Varying a nanobody against an LpdD-like protein

A tyrosine sits beside a phenylalanine on a helix of the target, an LpdD-like chaperone-like domain-containing protein from Bacillales. Around this aromatic patch lie charged helical surfaces, a strand and a loop, which together form the site for a nanobody. All structures and binding effects described here come from computation, and none has been measured in a laboratory.

Target sequence: MIHLEKESGRIRLVLDAYFMGEDIVLLISGGDQPHLGTITAGARLEPIQTVQLQNHKEFYITEEIAVRLRKEFAGNFAICCGTHLDHATKDEIRVLTDMAIQMGKELIEELKQVRL

Starting nanobody: QVQLQESGGGLVQAGGSLRLSCTTSGFTSDDIYLSWFRQAPGEEREFVGAIFWGIQYDYYADSVKGRFTISRDNAKNTFYLQMNSLKTEDTAVYYCAAKDVGYGGVEDPQYYAYWGQGTQVTVSS

Modelled complex:
Amino acid sequence: MIHLEKESGRIRLVLDAYFMGEDIVLLISGGDQPHLGTITAGARLEPIQTVQLQNHKEFYITEEIAVRLRKEFAGNFAICCGTHLDHATKDEIRVLTDMAIQMGKELIEELKQVRL
Amino acid sequence: QVQLQESGGGLVQAGGSLRLSCTTSGFTSDDIYLSWFRQAPGEEREFVGAIFWGIQYDYYADSVKGRFTISRDNAKNTFYLQMNSLKTEDTAVYYCAAKDVGYGGVEDPQYYAYWGQGTQVTVSS
Repeated sequence: MIHLEKESGRIRLVLDAYFMGEDIVLLISGGDQPHLGTITAGARLEPIQTVQLQNHKEFYITEEIAVRLRKEFAGNFAICCGTHLDHATKDEIRVLTDMAIQMGKELIEELKQVRL
Repeated sequence: QVQLQESGGGLVQAGGSLRLSCTTSGFTSDDIYLSWFRQAPGEEREFVGAIFWGIQYDYYADSVKGRFTISRDNAKNTFYLQMNSLKTEDTAVYYCAAKDVGYGGVEDPQYYAYWGQGTQVTVSS
């Protein structure tokens, strides 16, 4: 299991990564009322696919991480994301999105260092 | 009916700047990517960068990061590619394109349903 945390202002995000054999599941959550909003799944040779639950829009996070992870990771993956900030401004949404994507990039670097 | 049209291409010296425009119409949802691709002669289309319609969040291919910026003007239904510090290897036909979220990666042109006709950018040394 890999665990990452980041904070900026009132925004706190957690990324947990669980191995399922050679495959990986990422859980990205945070903000005021975390929930499950978007799931993106993929594999090296298959197109990524995204499910949006109740019209949630975390696909900017899950799909950008998926595109990058797909290039660097040979196993199948699922990226689950749910974040929420009450009364979020457009700037806060951008900061949250950037933080989550950066955490995904850091996970990818950690996966390269595990060397299985 | 979704339509995209590029403009602003031309000849520019290396180190120079150019701004491309893409006028959009006919979108009924903001769950879309608006993207720029480019294609040099004899090469496949290459992803340049994308912006999400619903929020102002943009990202770029590594080869252009720090030099190119995507922005949009909702009042004009237009999004832009600002290209700075141009290099001769940036010479290509530039396309704007759109895809819905949910299937296929944003960097893969095969998942884009809507394309402009392209505008030529030539960077001379």

Residues are numbered sequentially along each chain, not by an antibody scheme. Every change is in the binder, and each mutant is built on and compared with the reference, the best design so far.

The first mutant changes F to Y at position 52 in CDR2 and G to S at position 102 in CDR3, and predicted binding is far weaker. In the reference, F52 lies against target Y60, while the G102 backbone hydrogen-bonds to target T50 and E63. The mutant cannot be placed reliably. A side chain at 102 may crowd those bonds, but either change could be responsible.

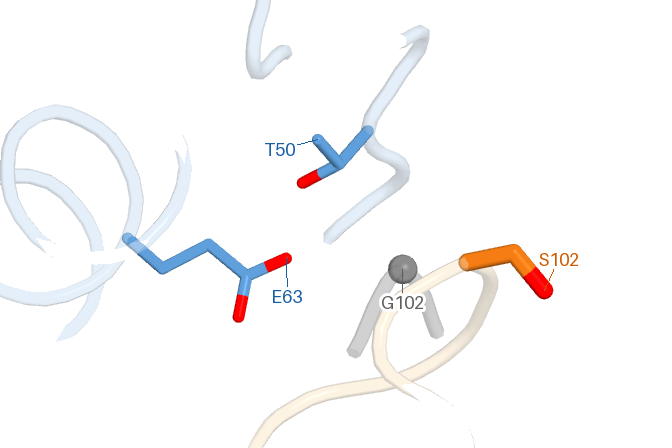
G to S at position 102 near target T50 and E63, with the old residue gray, the new one orange and the target blue. Only one of the repeated predictions is pictured each time, with dashes for its possible hydrogen bonds; only those that persist from model to model count as bonds in the text.

With F to L at position 52 and Y to F at position 57, both in CDR2, the modelled interface deteriorates. Binder Y57 rests on target T97, D98 and I101 and hydrogen-bonds to D98. Phenylalanine lacks its hydroxyl, and leucine removes the ring facing target Y60. Both losses may matter, though the new pose is uncertain.

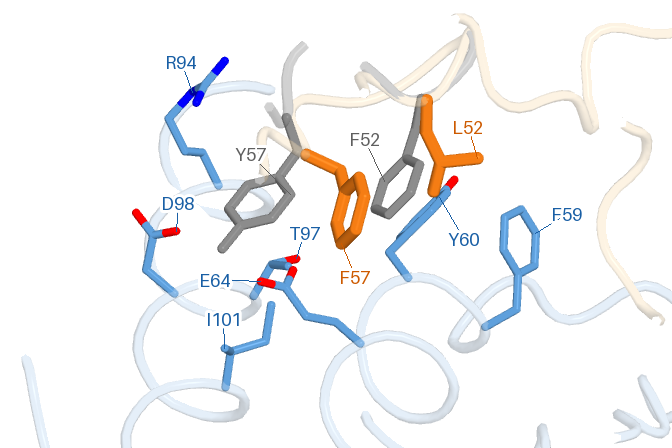
Y to F at position 57 and F to L at position 52, laid onto the reference pose, with target F59, Y60, E64, R94, T97, D98 and I101.

Changing Y to F at position 111 in CDR3 leaves predicted binding about the same. Either ring sits against target P47, so the hydroxyl seems dispensable. The reference keeps its tyrosine.

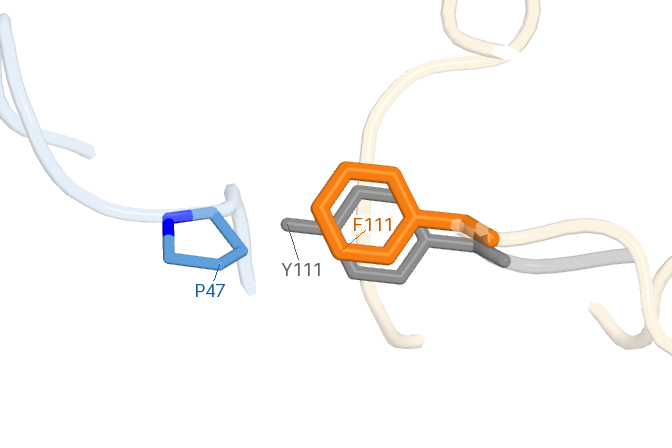
Y to F at position 111, beside target P47.

After I to V at position 55 in CDR2, the modelled interface holds steady. Valine is one carbon smaller yet still reaches target Y60, which may be enough here. The change is not carried forward.

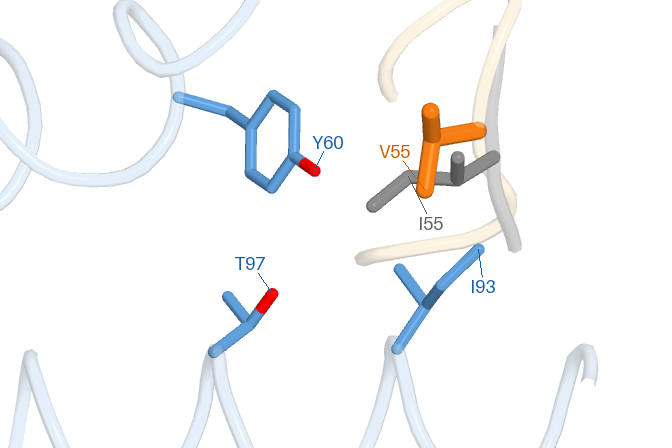
I to V at position 55, with target Y60, I93 and T97.

The change V to L at position 101 in CDR3 gives weaker predicted binding. Binder V101 nestles against target F59, whereas the mutant has no dependable pose. Leucine is also hydrophobic, so its greater length or different branching is the likelier problem.

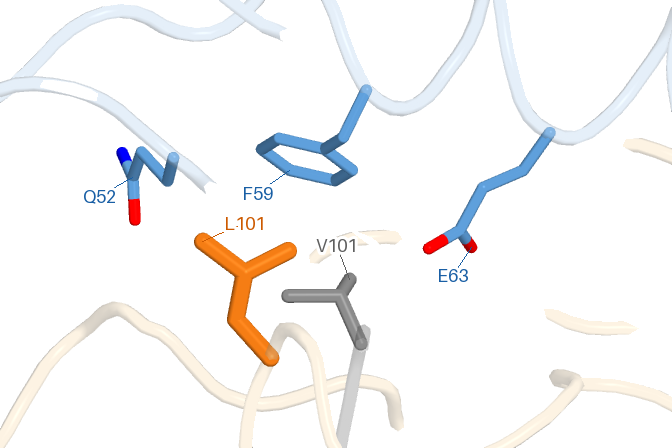
V to L at position 101, with target Q52, F59 and E63.

Next comes G to Y at position 102, and the modelled interface deteriorates sharply. Glycine lets the binder's backbone approach the target strand and pair with T50. A large ring probably obstructs that approach, although no trustworthy pose confirms it.

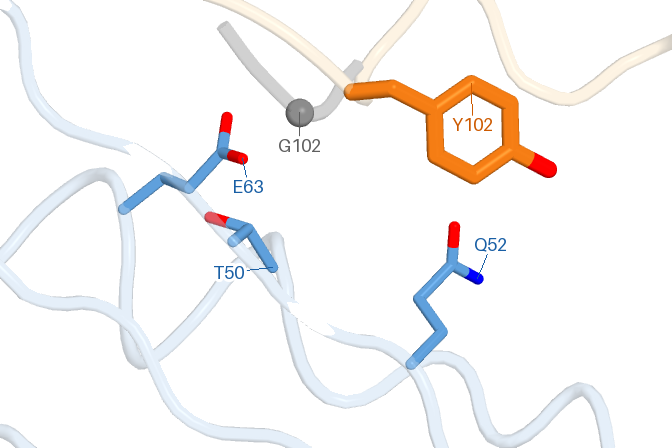
G to Y at position 102, laid onto the reference pose, with target T50, Q52 and E63.

For Y to F at position 33 in CDR1, predicted binding is weaker. Binder Y33 both touches and hydrogen-bonds to target E63. The mutant's placement is unclear, but only the hydroxyl is removed, which points to the value of that bond.

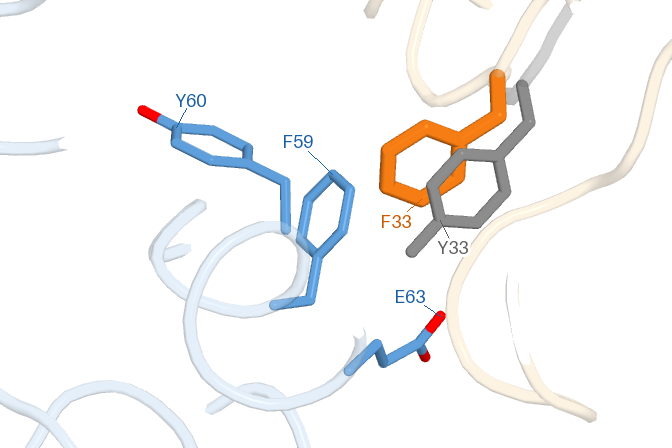
Y to F at position 33, with target F59, Y60 and E63.

Changing Y to N at position 33 makes predicted binding much weaker, again without a settled pose. Asparagine can donate hydrogen bonds, but it is probably too short to reach target E63, and it gives up the ring's packing surface as well.

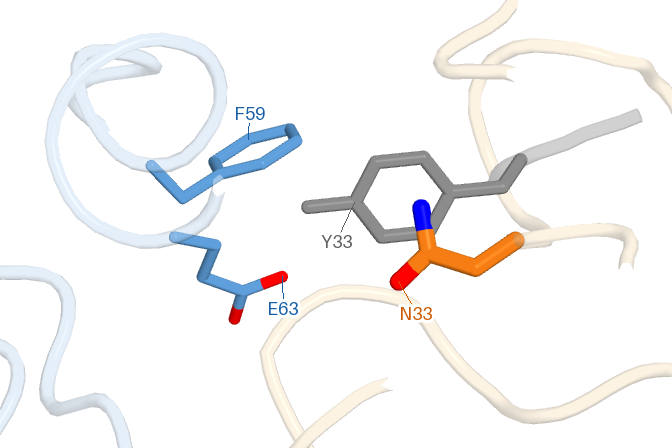
Y to N at position 33, with target F59 and E63.

When I to N at position 55 is paired with Y to D at position 57, the modelled interface deteriorates severely. The new contacts cannot be established. Plausibly, asparagine is a poor partner for the ring of target Y60, and aspartate repels target D98, to which the tyrosine bonds. Their shares of the loss are unknown.

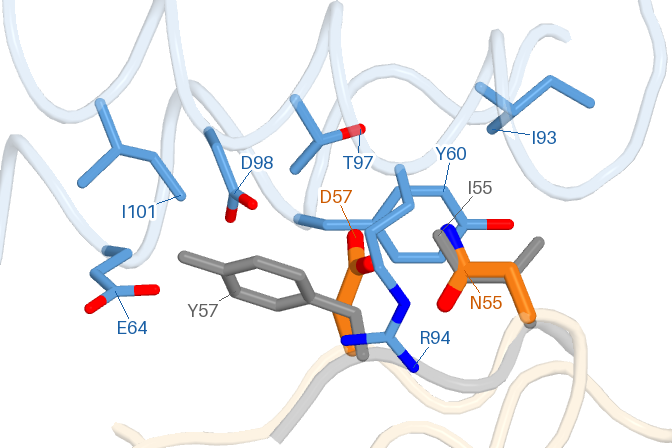
Y to D at position 57 and I to N at position 55, laid onto the reference pose, with target Y60, E64, I93, R94, T97, D98 and I101.

Two CDR3 changes, Y to V at position 103 and E to L at position 107, leave predicted binding far weaker. Binder Y103 covers target P47 and Q49, while E107 touches target V67 and forms a salt bridge with K71. Valine offers less surface and leucine no charge, so both could contribute, but the mutant yields no reliable structure to inspect.

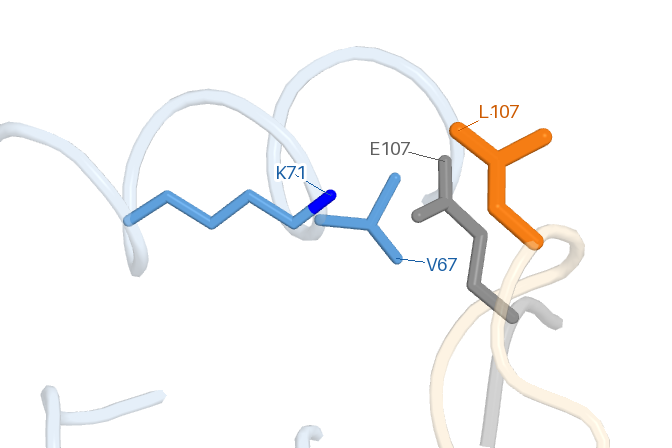
E to L at position 107, with target V67 and K71.

With V to P at position 101, the modelled interface improves, and this mutant becomes the reference. Proline meets target F59 as valine does, while binder Y33 loses its packing against target E63, so the contacts do not explain the gain. Proline restricts the backbone and may hold CDR3 in a suitable shape.

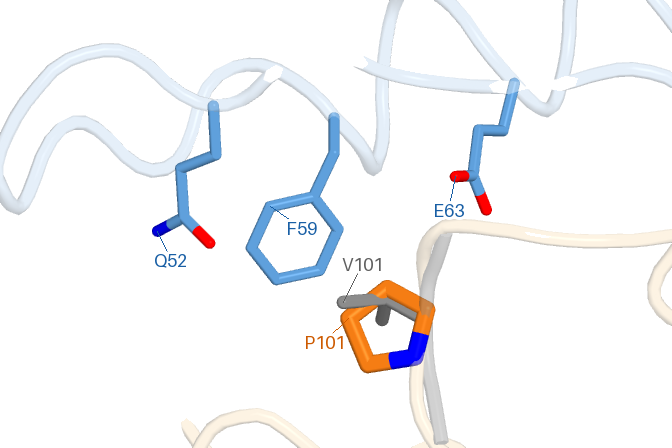
V to P at position 101, with target Q52, F59 and E63.

Made alone, F to L at position 52 gives weaker predicted binding. Leucine still touches target F59 and Y60, but binder Y57 stops packing against target T97, D98 and I101 and gains a hydrogen bond to E64. A ring at 52 may help seat the rest of CDR2.

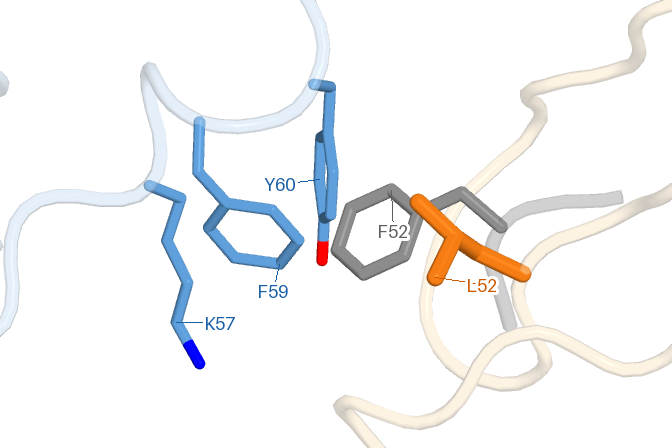
F to L at position 52, with target K57, F59 and Y60.

The next mutant has P to A at position 101, and the modelled interface deteriorates. Alanine keeps the contact with target F59, and binder D30 gains a salt bridge to target K57. However, binder D31 and Y57 lose their packing against target K57 and D98, respectively. This fits the idea that proline supplies rigidity as well as compactness.

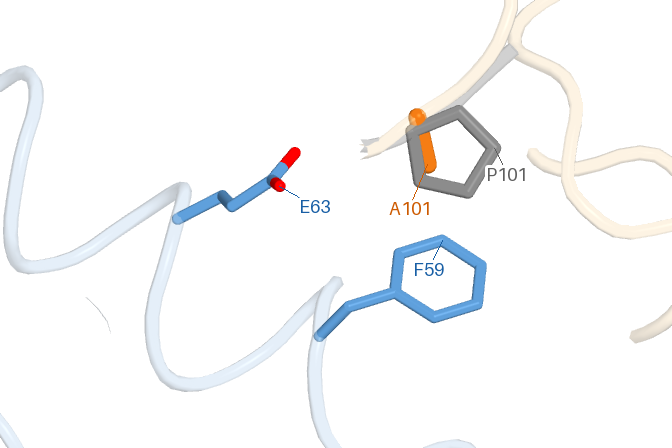
P to A at position 101, with target F59 and E63.

Combining F to Y at position 52 with D to E at position 58 in CDR2 makes predicted binding stronger, and both changes enter the reference. Y52 retains contact with target F59 and Y60. In the preceding reference D58 has no steady partner, whereas the longer E58 forms a salt bridge with target R94. Binder Y57 also meets R94, and binder Y59 bonds to the backbone of target Y60, though framework K65 nears the like-charged target K105. Neither change can be credited alone, but tyrosine's acceptance here casts suspicion on the serine in the first mutant.

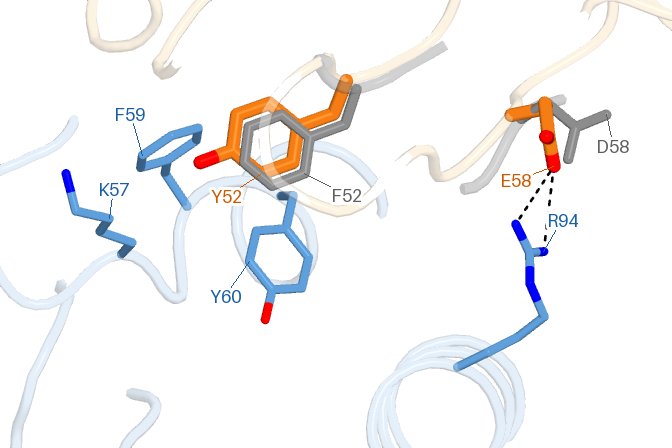
F to Y at position 52 and D to E at position 58, with target K57, F59, Y60 and R94.

After Y to Q at position 57, predicted binding is far weaker. Glutamine preserves the hydrogen bond to target D98 and touches T97 and I101, but packing against R94 and D98 disappears, as does the salt bridge from binder E58. The hydrogen bond alone appears insufficient without the broad ring.

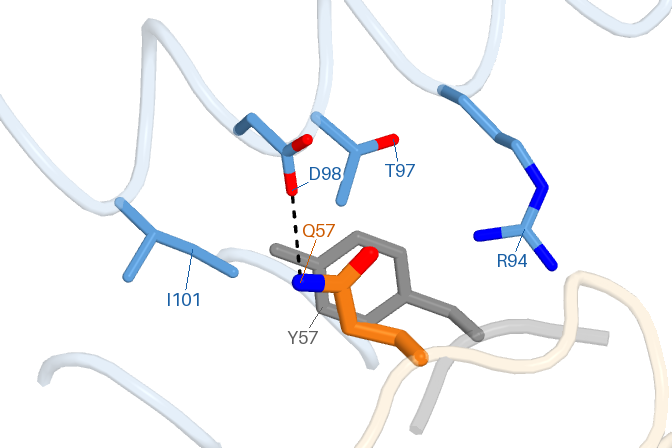
Y to Q at position 57, with target R94, T97, D98 and I101.

Changing V to F at position 106 in CDR3 improves the modelled interface, and the change is kept. Valine only grazes target V67, while phenylalanine lies against both E64 and V67. The larger side chain probably fills spare room along the helix, outweighing a lost contact between binder Y33 and target F59.

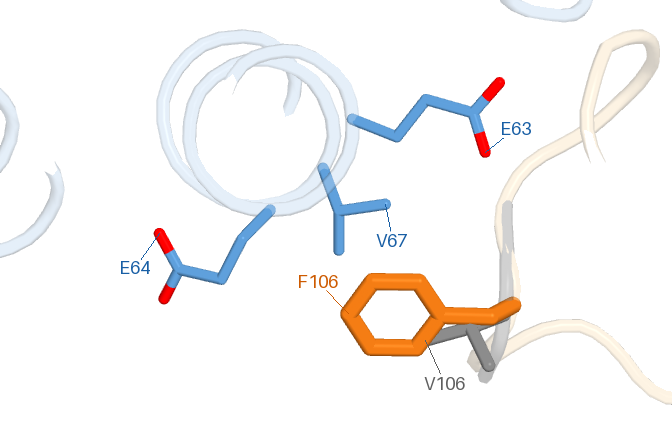
V to F at position 106, with target E63, E64 and V67.

With I to V at position 55 and G to S at position 102, the modelled interface deteriorates greatly. The nanobody shifts, and S102 bonds to the backbone of target Q52 in place of glycine's bonds to T50 and E63. V55 keeps target Y60 but loses I93. Binder D31 and Q56 also lose contacts, while Y33 and Y59 gain some. Serine is the likelier cause, since valine alone is neutral in an earlier background and every mutant replacing G102 fares far worse.

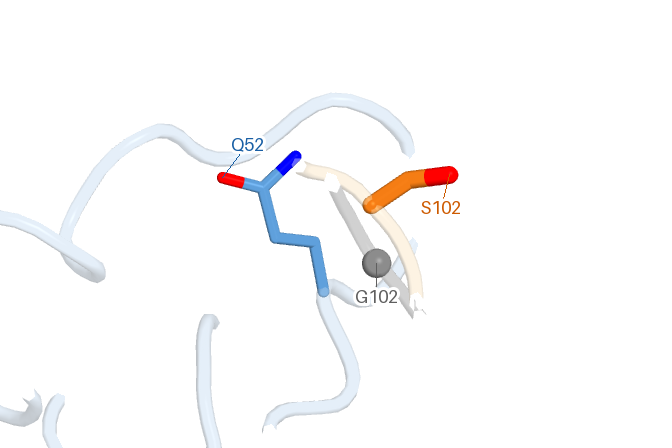
G to S at position 102 beside target Q52, with the old binder laid onto the new pose.

The best design carries F to Y at position 52, D to E at position 58, V to P at position 101 and V to F at position 106. Its interface is modelled with confidence, and its predicted binding is far stronger than the starting nanobody's.

Final nanobody: QVQLQESGGGLVQAGGSLRLSCTTSGFTSDDIYLSWFRQAPGEEREFVGAIYWGIQYEYYADSVKGRFTISRDNAKNTFYLQMNSLKTEDTAVYYCAAKDPGYGGFEDPQYYAYWGQGTQVTVSS

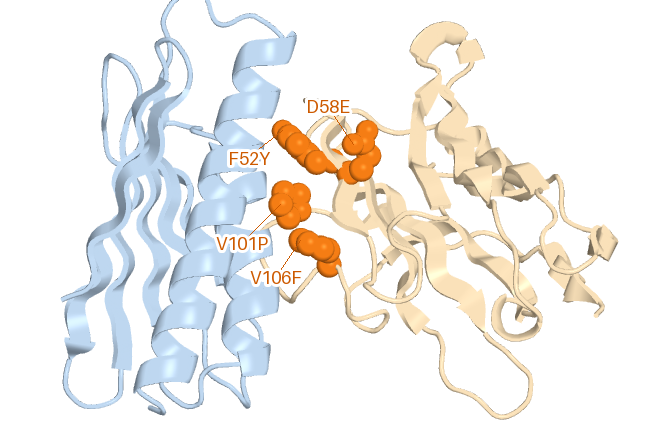
The final complex, with the target pale blue, the binder pale orange and the side chains that differ from the start as orange spheres.

Against this target, the predictions favor aromatic side chains along the helices: a ring at binder position 52 against target F59 and Y60, tyrosine at 33 bonding to E63, tyrosine at 57 across R94, T97, D98 and I101, and phenylalanine at 106 against E64 and V67. In CDR3 they favor proline at 101 and glycine at 102, whose backbone pairs with the target strand. The best model also keeps tyrosine at 103, with acidic residues at 31, 58 and 107 facing target K57, R94 and K71, although none of these is tested alone. Conservative changes at 55 and 111 appear tolerated. The predictions argue against adding a side chain at 102, using leucine or alanine at 101, dropping the hydroxyl at 33, or removing the rings at 33, 52 and 57.